A minibinder against a PIN domain nuclease

The surface this binder covers, on a PIN domain nuclease from the TACK group, is made of helices and their neighbouring loops. Much of it is aromatic or aliphatic, but it also offers exposed backbone, amide side chains and aspartates.

The target sequence is: MPRQQRAVIDTNILIFDTFEDTENHAEASSLLNSLTEWIIPSLVIHEYIWALRGLGLGFREAREKTLEYLLDAKTTLVQVKLEDILHSLRRSTNFQDYNDLVILSTAQRTVKVLATYDQELRRRALSVGMQVLP

The starting binder, 68 residues long, is: LNIAALLRRIAERGEPTPPEFDVLRILVKSNALKPGAQRELGEIFAEYARTDDRPRADRAIAEYARRQ

The two are predicted to dock like this:
Amino acid sequence: MPRQQRAVIDTNILIFDTFEDTENHAEASSLLNSLTEWIIPSLVIHEYIWALRGLGLGFREAREKTLEYLLDAKTTLVQVKLEDILHSLRRSTNFQDYNDLVILSTAQRTVKVLATYDQELRRRALSVGMQVLP
Amino acid sequence: LNIAALLRRIAERGEPTPPEFDVLRILVKSNALKPGAQRELGEIFAEYARTDDRPRADRAIAEYARRQ
Repeated sequence: MPRQQRAVIDTNILIFDTFEDTENHAEASSLLNSLTEWIIPSLVIHEYIWALRGLGLGFREAREKTLEYLLDAKTTLVQVKLEDILHSLRRSTNFQDYNDLVILSTAQRTVKVLATYDQELRRRALSVGMQVLP
Repeated sequence: LNIAALLRRIAERGEPTPPEFDVLRILVKSNALKPGAQRELGEIFAEYARTDDRPRADRAIAEYARRQ
């Protein structure tokens, strides 16, 4: 039986997995395939569909892509908790930090493994002893 | 990823929409852009992080988009 490999999934992983013509697509897709569970913070779903709108997708297509992740057997949706909000508000120095630090808190209280291509978020996660993928 | 079309829409409108702003930020933070775009947009978002001046960031993005 395959070993259980679980990670909290950041928005950019989903974006690169979605669009086959990106340089990171093959790596992001291979990473998601190697995991047995995708722990997706609800905030990430909100960011994902918002980003698809920014890329110019219509709602029907954005809905279809978002539902593919939400309904995947590997997906566990994790709700944002008060502690995640407080963690972020206490540490953010600007609006740009807020979502990242909510995601970081979610990873810290769950599996302590974060999948992201964001270099600053990687640095923060490593500084608190988390594993960062890829 | 079709960033050229995104930049063209921004240039024609004269400003990014909120979703366009946010997806550009995600791409910059993920180091996903070609070296020139990564550098210039990276500088814009780094300045925005320091100043919290959204209108200035919007104008800088639109000016960059028009040059492309």

The binder's second helix supplies most of the contacts, running from the target's W50 and G54, past F16, to D100 and D118. The binder's N-terminus and first helix lie near target L55, while its third helix and the following loop meet target residues N94 to Q96. All structures and outcomes here are computed rather than measured, so treat the effects on binding as plausible estimates. Each variant is made from, and compared with, the best design so far, which I call the template.

The first change is L1->H, at the binder's N-terminus. By the model's reckoning, this variant is a weaker binder than the template. The leucine rests against target F19, T22 and L55, with a backbone hydrogen bond to D21, whereas histidine makes no lasting contact. Further along, binder I26 picks up target N12, but binder S30 loses its hydrogen bond to that residue. The imidazole is probably too polar for this greasy patch.

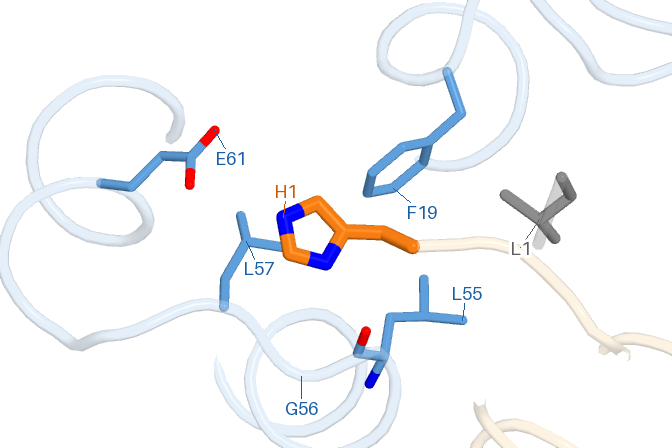
L1->H with the old binder laid onto the new pose, the old side chain gray, the new one orange, and target residues including F19 and L55 blue. Only one of the repeated predictions is pictured each time, with dashes for its possible hydrogen bonds; the discussion ignores those that don't recur across predictions.

Variant E20->M with A49->P is predicted to lower affinity sharply. In the template, E20 in the second helix lies against target G54, and the backbone of A49 in the third hydrogen-bonds to target N94. The variant cannot be placed reliably on the target. I suspect the proline, which tends to disrupt helices, but the two changes cannot be separated.

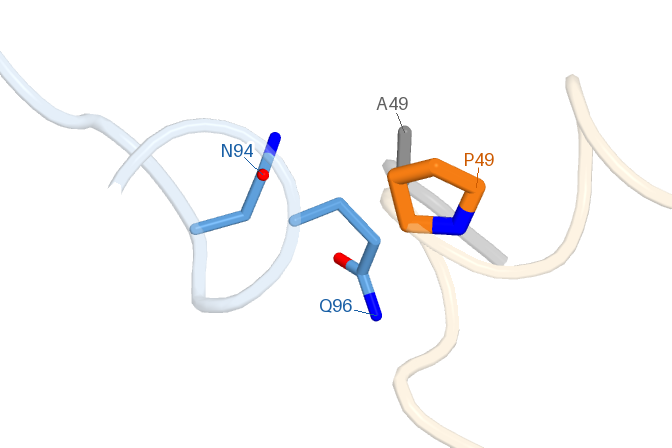
A49->P, shown with target N94 and Q96.

For K29->P, in the second helix, the computed verdict is strongly destabilizing for binding. The lysine forms salt bridges with target D100 and D118, and its backbone hydrogen-bonds to that of target Q119. With proline, no convincing complex emerges. Proline removes both the positive charge and the backbone NH, so lost charge pairing and a distorted helix may both contribute.

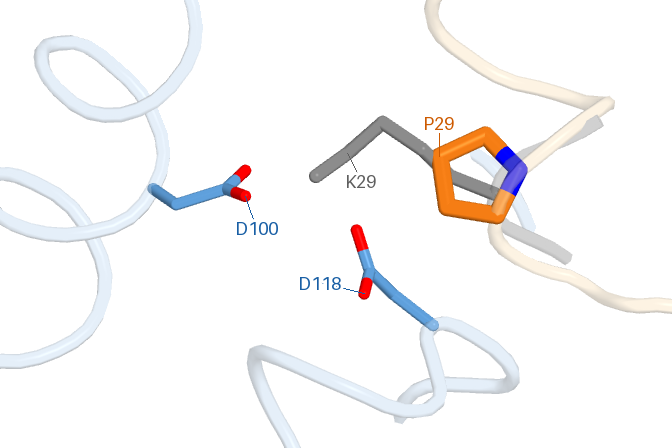
K29->P, shown with target D100 and D118.

Next door, S30->Y gives what the model judges a far weaker binder. The serine hydrogen-bonds to target N12 and nestles against F16 and Y117. The tyrosine variant has no trustworthy pose, and the likely reason is that a large ring cannot fit where the helix comes so close to the target.

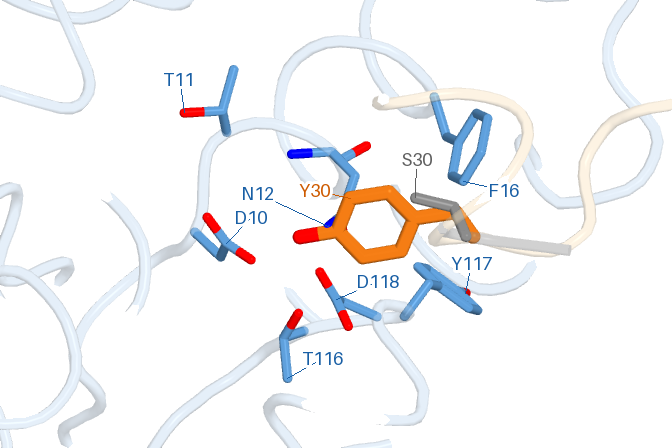
S30->Y laid onto the earlier design's pose, with target residues including N12, F16 and Y117.

Variant L27->R, also in the second helix, is predicted to be strongly affinity-lowering. The leucine leans on target F16, and with arginine the binding mode becomes uncertain. A charged group that is costly to strip of water is presumably a poor substitute in this nonpolar contact.

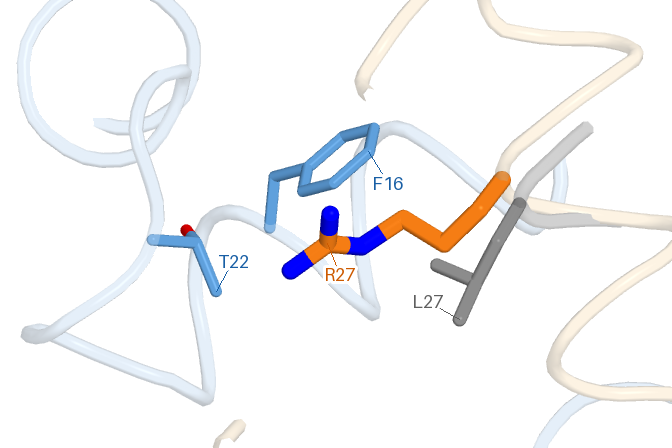
L27->R, shown with target F16 and T22.

The changes D22->I and S30->W come together, and the modelled verdict is a large loss of binding. Binder D22, in the second helix, both touches and hydrogen-bonds to target W50, and an isoleucine side chain cannot make that bond. Tryptophan at position 30 probably crowds target N12, F16 and Y117, as suspected for tyrosine. There is no dependable pose, and either change could be responsible.

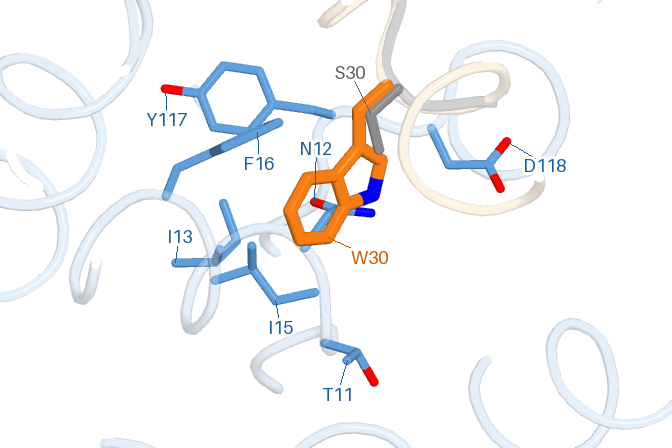
S30->W laid onto the earlier design's pose, with target residues including N12, F16 and Y117.

With L6->R and F45->I, the model expects a much weaker binder. In the template, L6 in the first helix only grazes target G54, and F45 in the third only grazes target Q96, yet the variant finds no clear seat on the target. Such light contacts do not explain the loss. One or both residues may help hold the binder's own helices together.

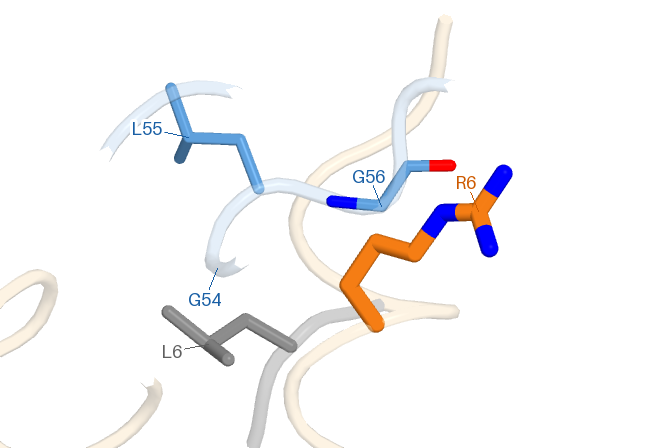
L6->R laid onto the earlier design's pose, with target G54, L55 and G56.

Variant E20->H with L27->F is computed to lower affinity substantially. Histidine keeps the contact with target G54, and phenylalanine reaches beyond target F16 to I15 and T22. Elsewhere, however, binder L1 leaves target T22, binder I26 leaves target I15, and binder R9 loses its hydrogen bond to the G54 backbone. The larger ring may gain its contacts at its neighbours' expense, though the histidine could share the blame.

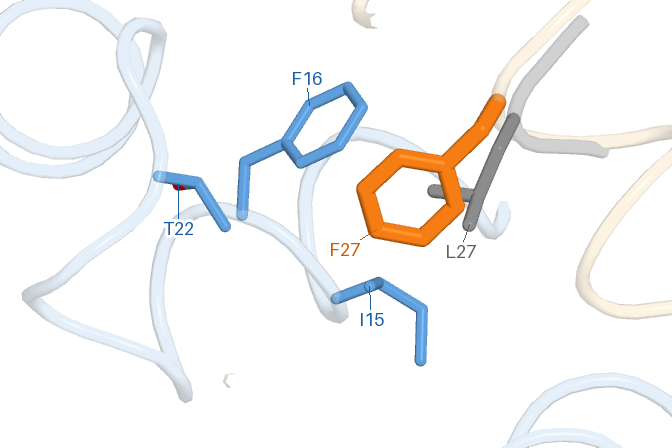
L27->F, shown with target I15, F16 and T22.

For R25->Y, in the second helix, the predicted effect on binding is destabilizing. Arginine lies along target Q96 and hydrogen-bonds to its backbone. Tyrosine keeps the packing but drops the bond, which suggests that a flexible donor able to reach this loop's backbone is worth having.

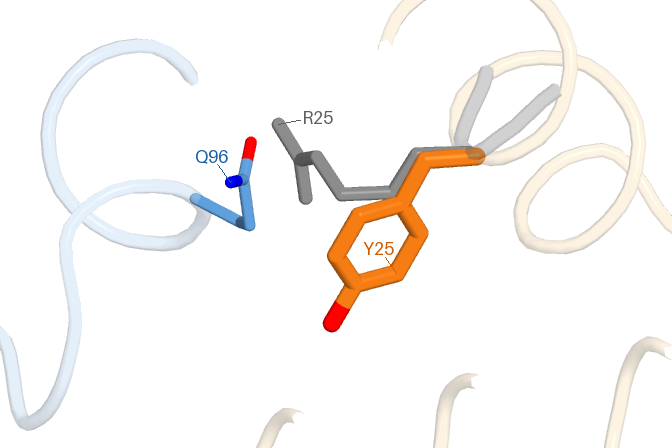
R25->Y, shown with target Q96.

The S30->A variant is, by the model's reckoning, a stronger binder than the template. Alanine gives up the hydrogen bond to target N12 but sits against N12, F16 and Y117. A methyl group probably suits this tight, partly aromatic spot better than a hydroxyl, whose hydrogen bond may not repay the cost of leaving water. This variant becomes the template.

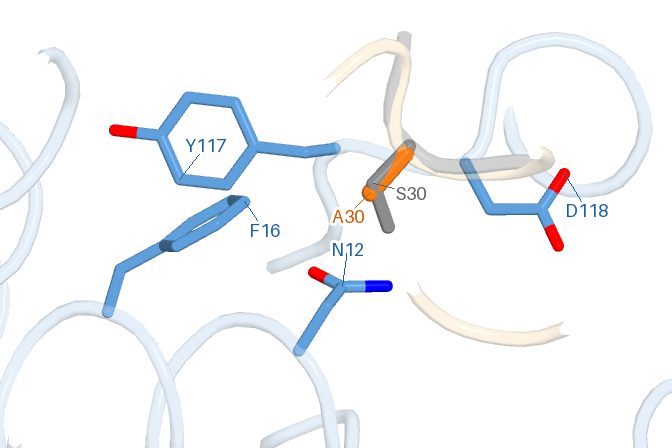
S30->A, shown with target N12, F16, Y117 and D118.

Variant V23->M, in the second helix, is predicted to cut affinity heavily. Valine fits against target A51, G54 and L55, while methionine keeps A51 and L55 but loses G54. Binder L27 regains contact with target F16, and binder K29 its backbone bond to target Q119, both having lapsed in the template, but this does not compensate. The longer side chain may keep the helix from seating closely.

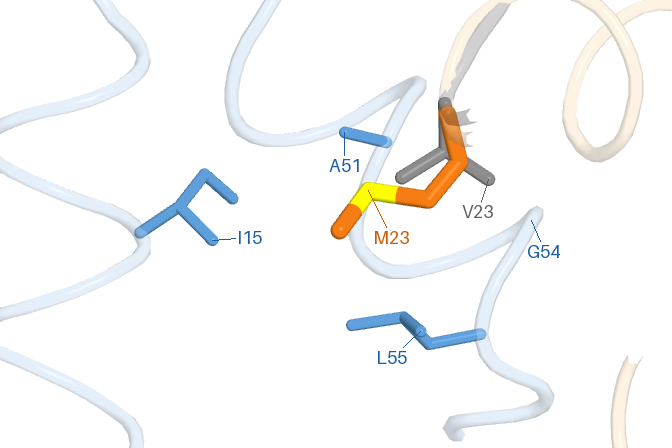
V23->M, shown with target I15, A51, G54 and L55.

At the same position, V23->Y draws a computed verdict of strongly destabilizing for binding. This time the model cannot settle on a bound arrangement. Taken with the methionine result, it suggests that the space over target A51, G54 and L55 takes a compact side chain and little more.

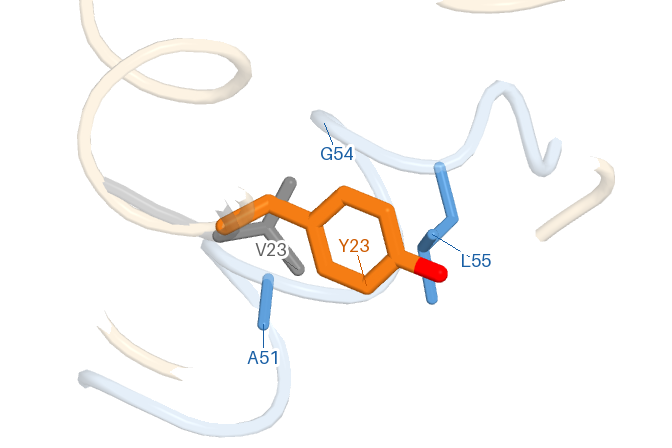
V23->Y laid onto the earlier design's pose, with target A51, G54 and L55.

The P19->Y variant is modelled as a far weaker binder. The proline, near the start of the second helix, rests on target W50 and R53, and the tyrosine variant yields no reliable complex to inspect. Proline is comfortable in a helix's first turn and pairs well with aromatic rings, so either role may be what is lost.

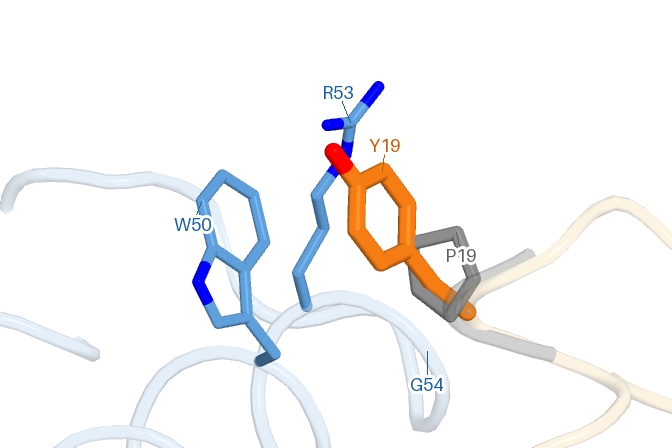
P19->Y, shown with target W50, R53 and G54.

Variant A32->G, in the loop after the second helix, is predicted to enhance affinity. Alanine presses against target F16, whereas glycine only brushes it, so the contacts do not account for the gain. Glycine may let the backbone turn out of the helix more easily. The change joins A30 in the template.

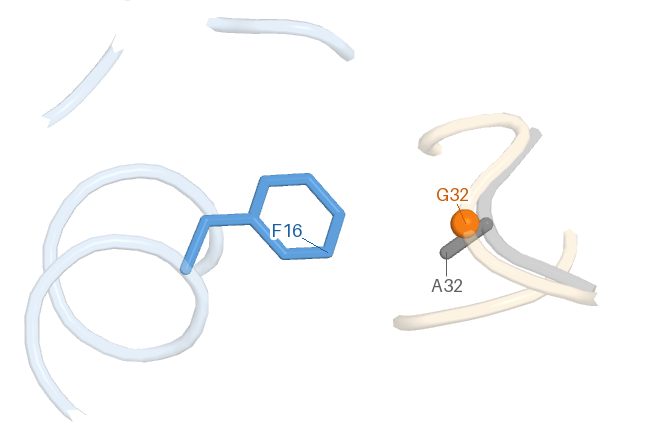
A32->G, shown with target F16.

For I26->V, in the second helix, the modelled verdict is destabilizing for binding. In the current template, isoleucine makes only glancing contact with target T11, N12, I15 and A51. Valine skims just N12 and I15, and binder A49 loses its backbone hydrogen bond to target N94. Even loose contacts may help fill the interface, and valine has less reach.

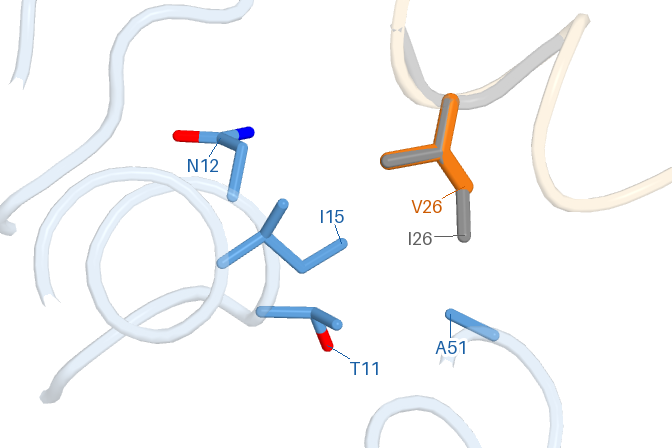
I26->V, shown with target T11, N12, I15 and A51.

The variant combining L6->V and A37->Y is, in the model's estimation, about as good a binder as the template. Leucine at position 6 is only just in reach of target G54 and L55, while valine settles onto L55. Position 37, in the third helix, stays clear of any lasting target contact either way. The pair seems tolerated, though opposing effects could cancel, and neither change is carried forward.

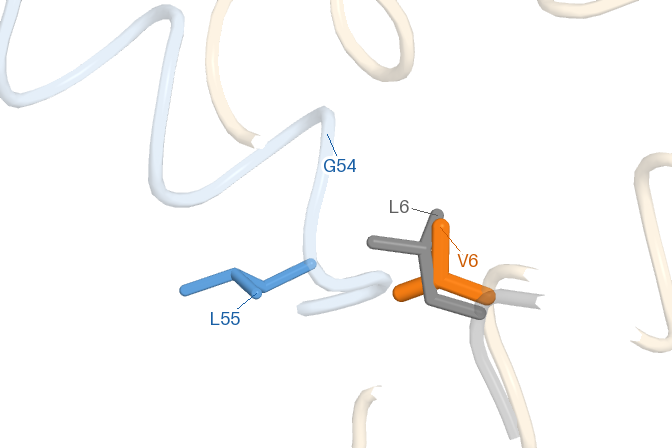
L6->V, shown with target G54 and L55.

Variant L1->M with D58->E is computed to be affinity-enhancing. Methionine retains the leucine's contacts with target F19, T22 and L55 and the backbone bond to D21. Position 58, in the fourth helix, does not engage the target before or after. Elsewhere, binder L6 now meets target L55, binder P18 meets target W50, and binder Y48 gains a backbone hydrogen bond to target Q96, while the bond from binder A49 to target N94 goes. A flexible nonpolar methionine may let the binder settle better, but glutamate also favours helices more than aspartate does, so neither can take the credit alone. Both enter the template.

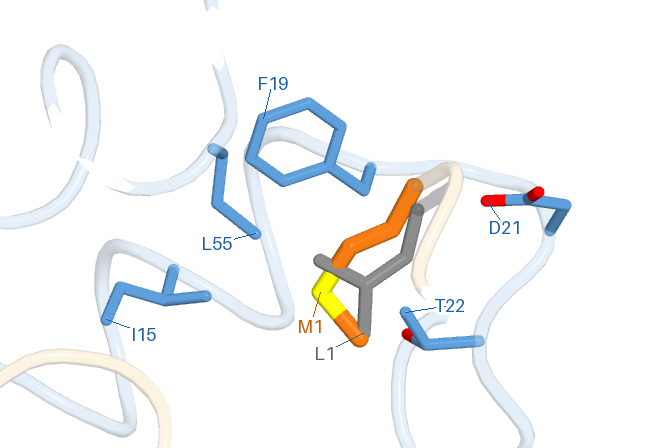
L1->M, shown with target I15, F19, D21, T22 and L55.

For A30->E, the predicted verdict is severely destabilizing for binding. Alanine is tucked against target N12, F16 and Y117, and with glutamate the binder has no well-defined placement. Size is again a likely cause, perhaps compounded by burying a negative charge near target D118.

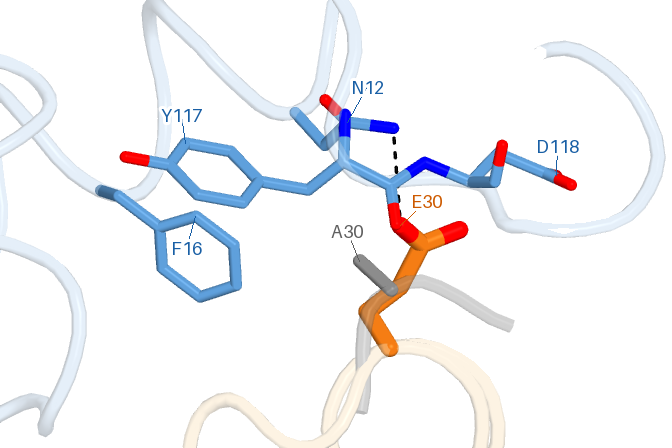
A30->E, shown with target N12, F16, Y117 and D118.

The best design overall carries L1->M, S30->A, A32->G and D58->E. It is predicted to bind far better than the starting design, and its interface is modelled with confidence.

Its sequence is: MNIAALLRRIAERGEPTPPEFDVLRILVKANGLKPGAQRELGEIFAEYARTDDRPRAERAIAEYARRQ

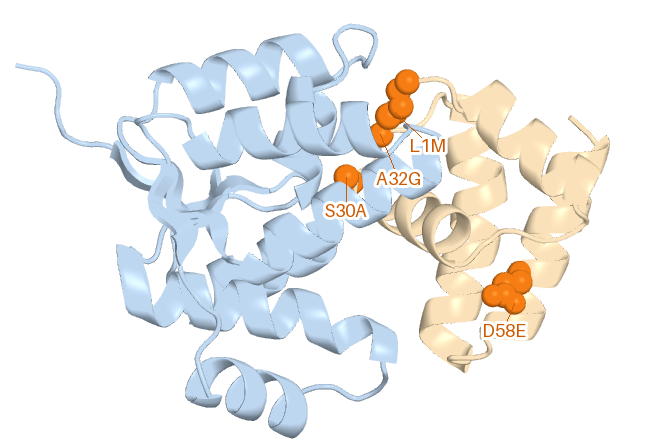
The whole final complex, with the target pale blue, the binder pale orange and the side chains that differ from the start as orange spheres.

What the predictions favour against this target is a closely seated second helix with compact side chains where it comes nearest. That means proline at binder position 19 against target W50, valine at 23 over target A51, G54 and L55, and alanine at 30 against target N12, F16 and Y117. Between these, the favoured residues are aliphatic, with isoleucine preferred to valine at 26 and leucine at 27 on target F16. Glycine is preferred to alanine at 32, just beyond the helix, and a nonpolar leucine or methionine at position 1 covers target F19 and L55.

Around that core, the favoured design keeps its polar partners: binder K29 for target D100 and D118, binder R25 and R9 for the backbones of target Q96 and G54 respectively, and binder D22 for target W50, although R9 and D22 are never tested on their own. The predictions argue against bulk at 19, 23 or 30, arginine at 27, glutamate at 30, histidine at 1, tyrosine at 25 and proline at 29. On this surface they tend to reward a close fit more than a larger side chain.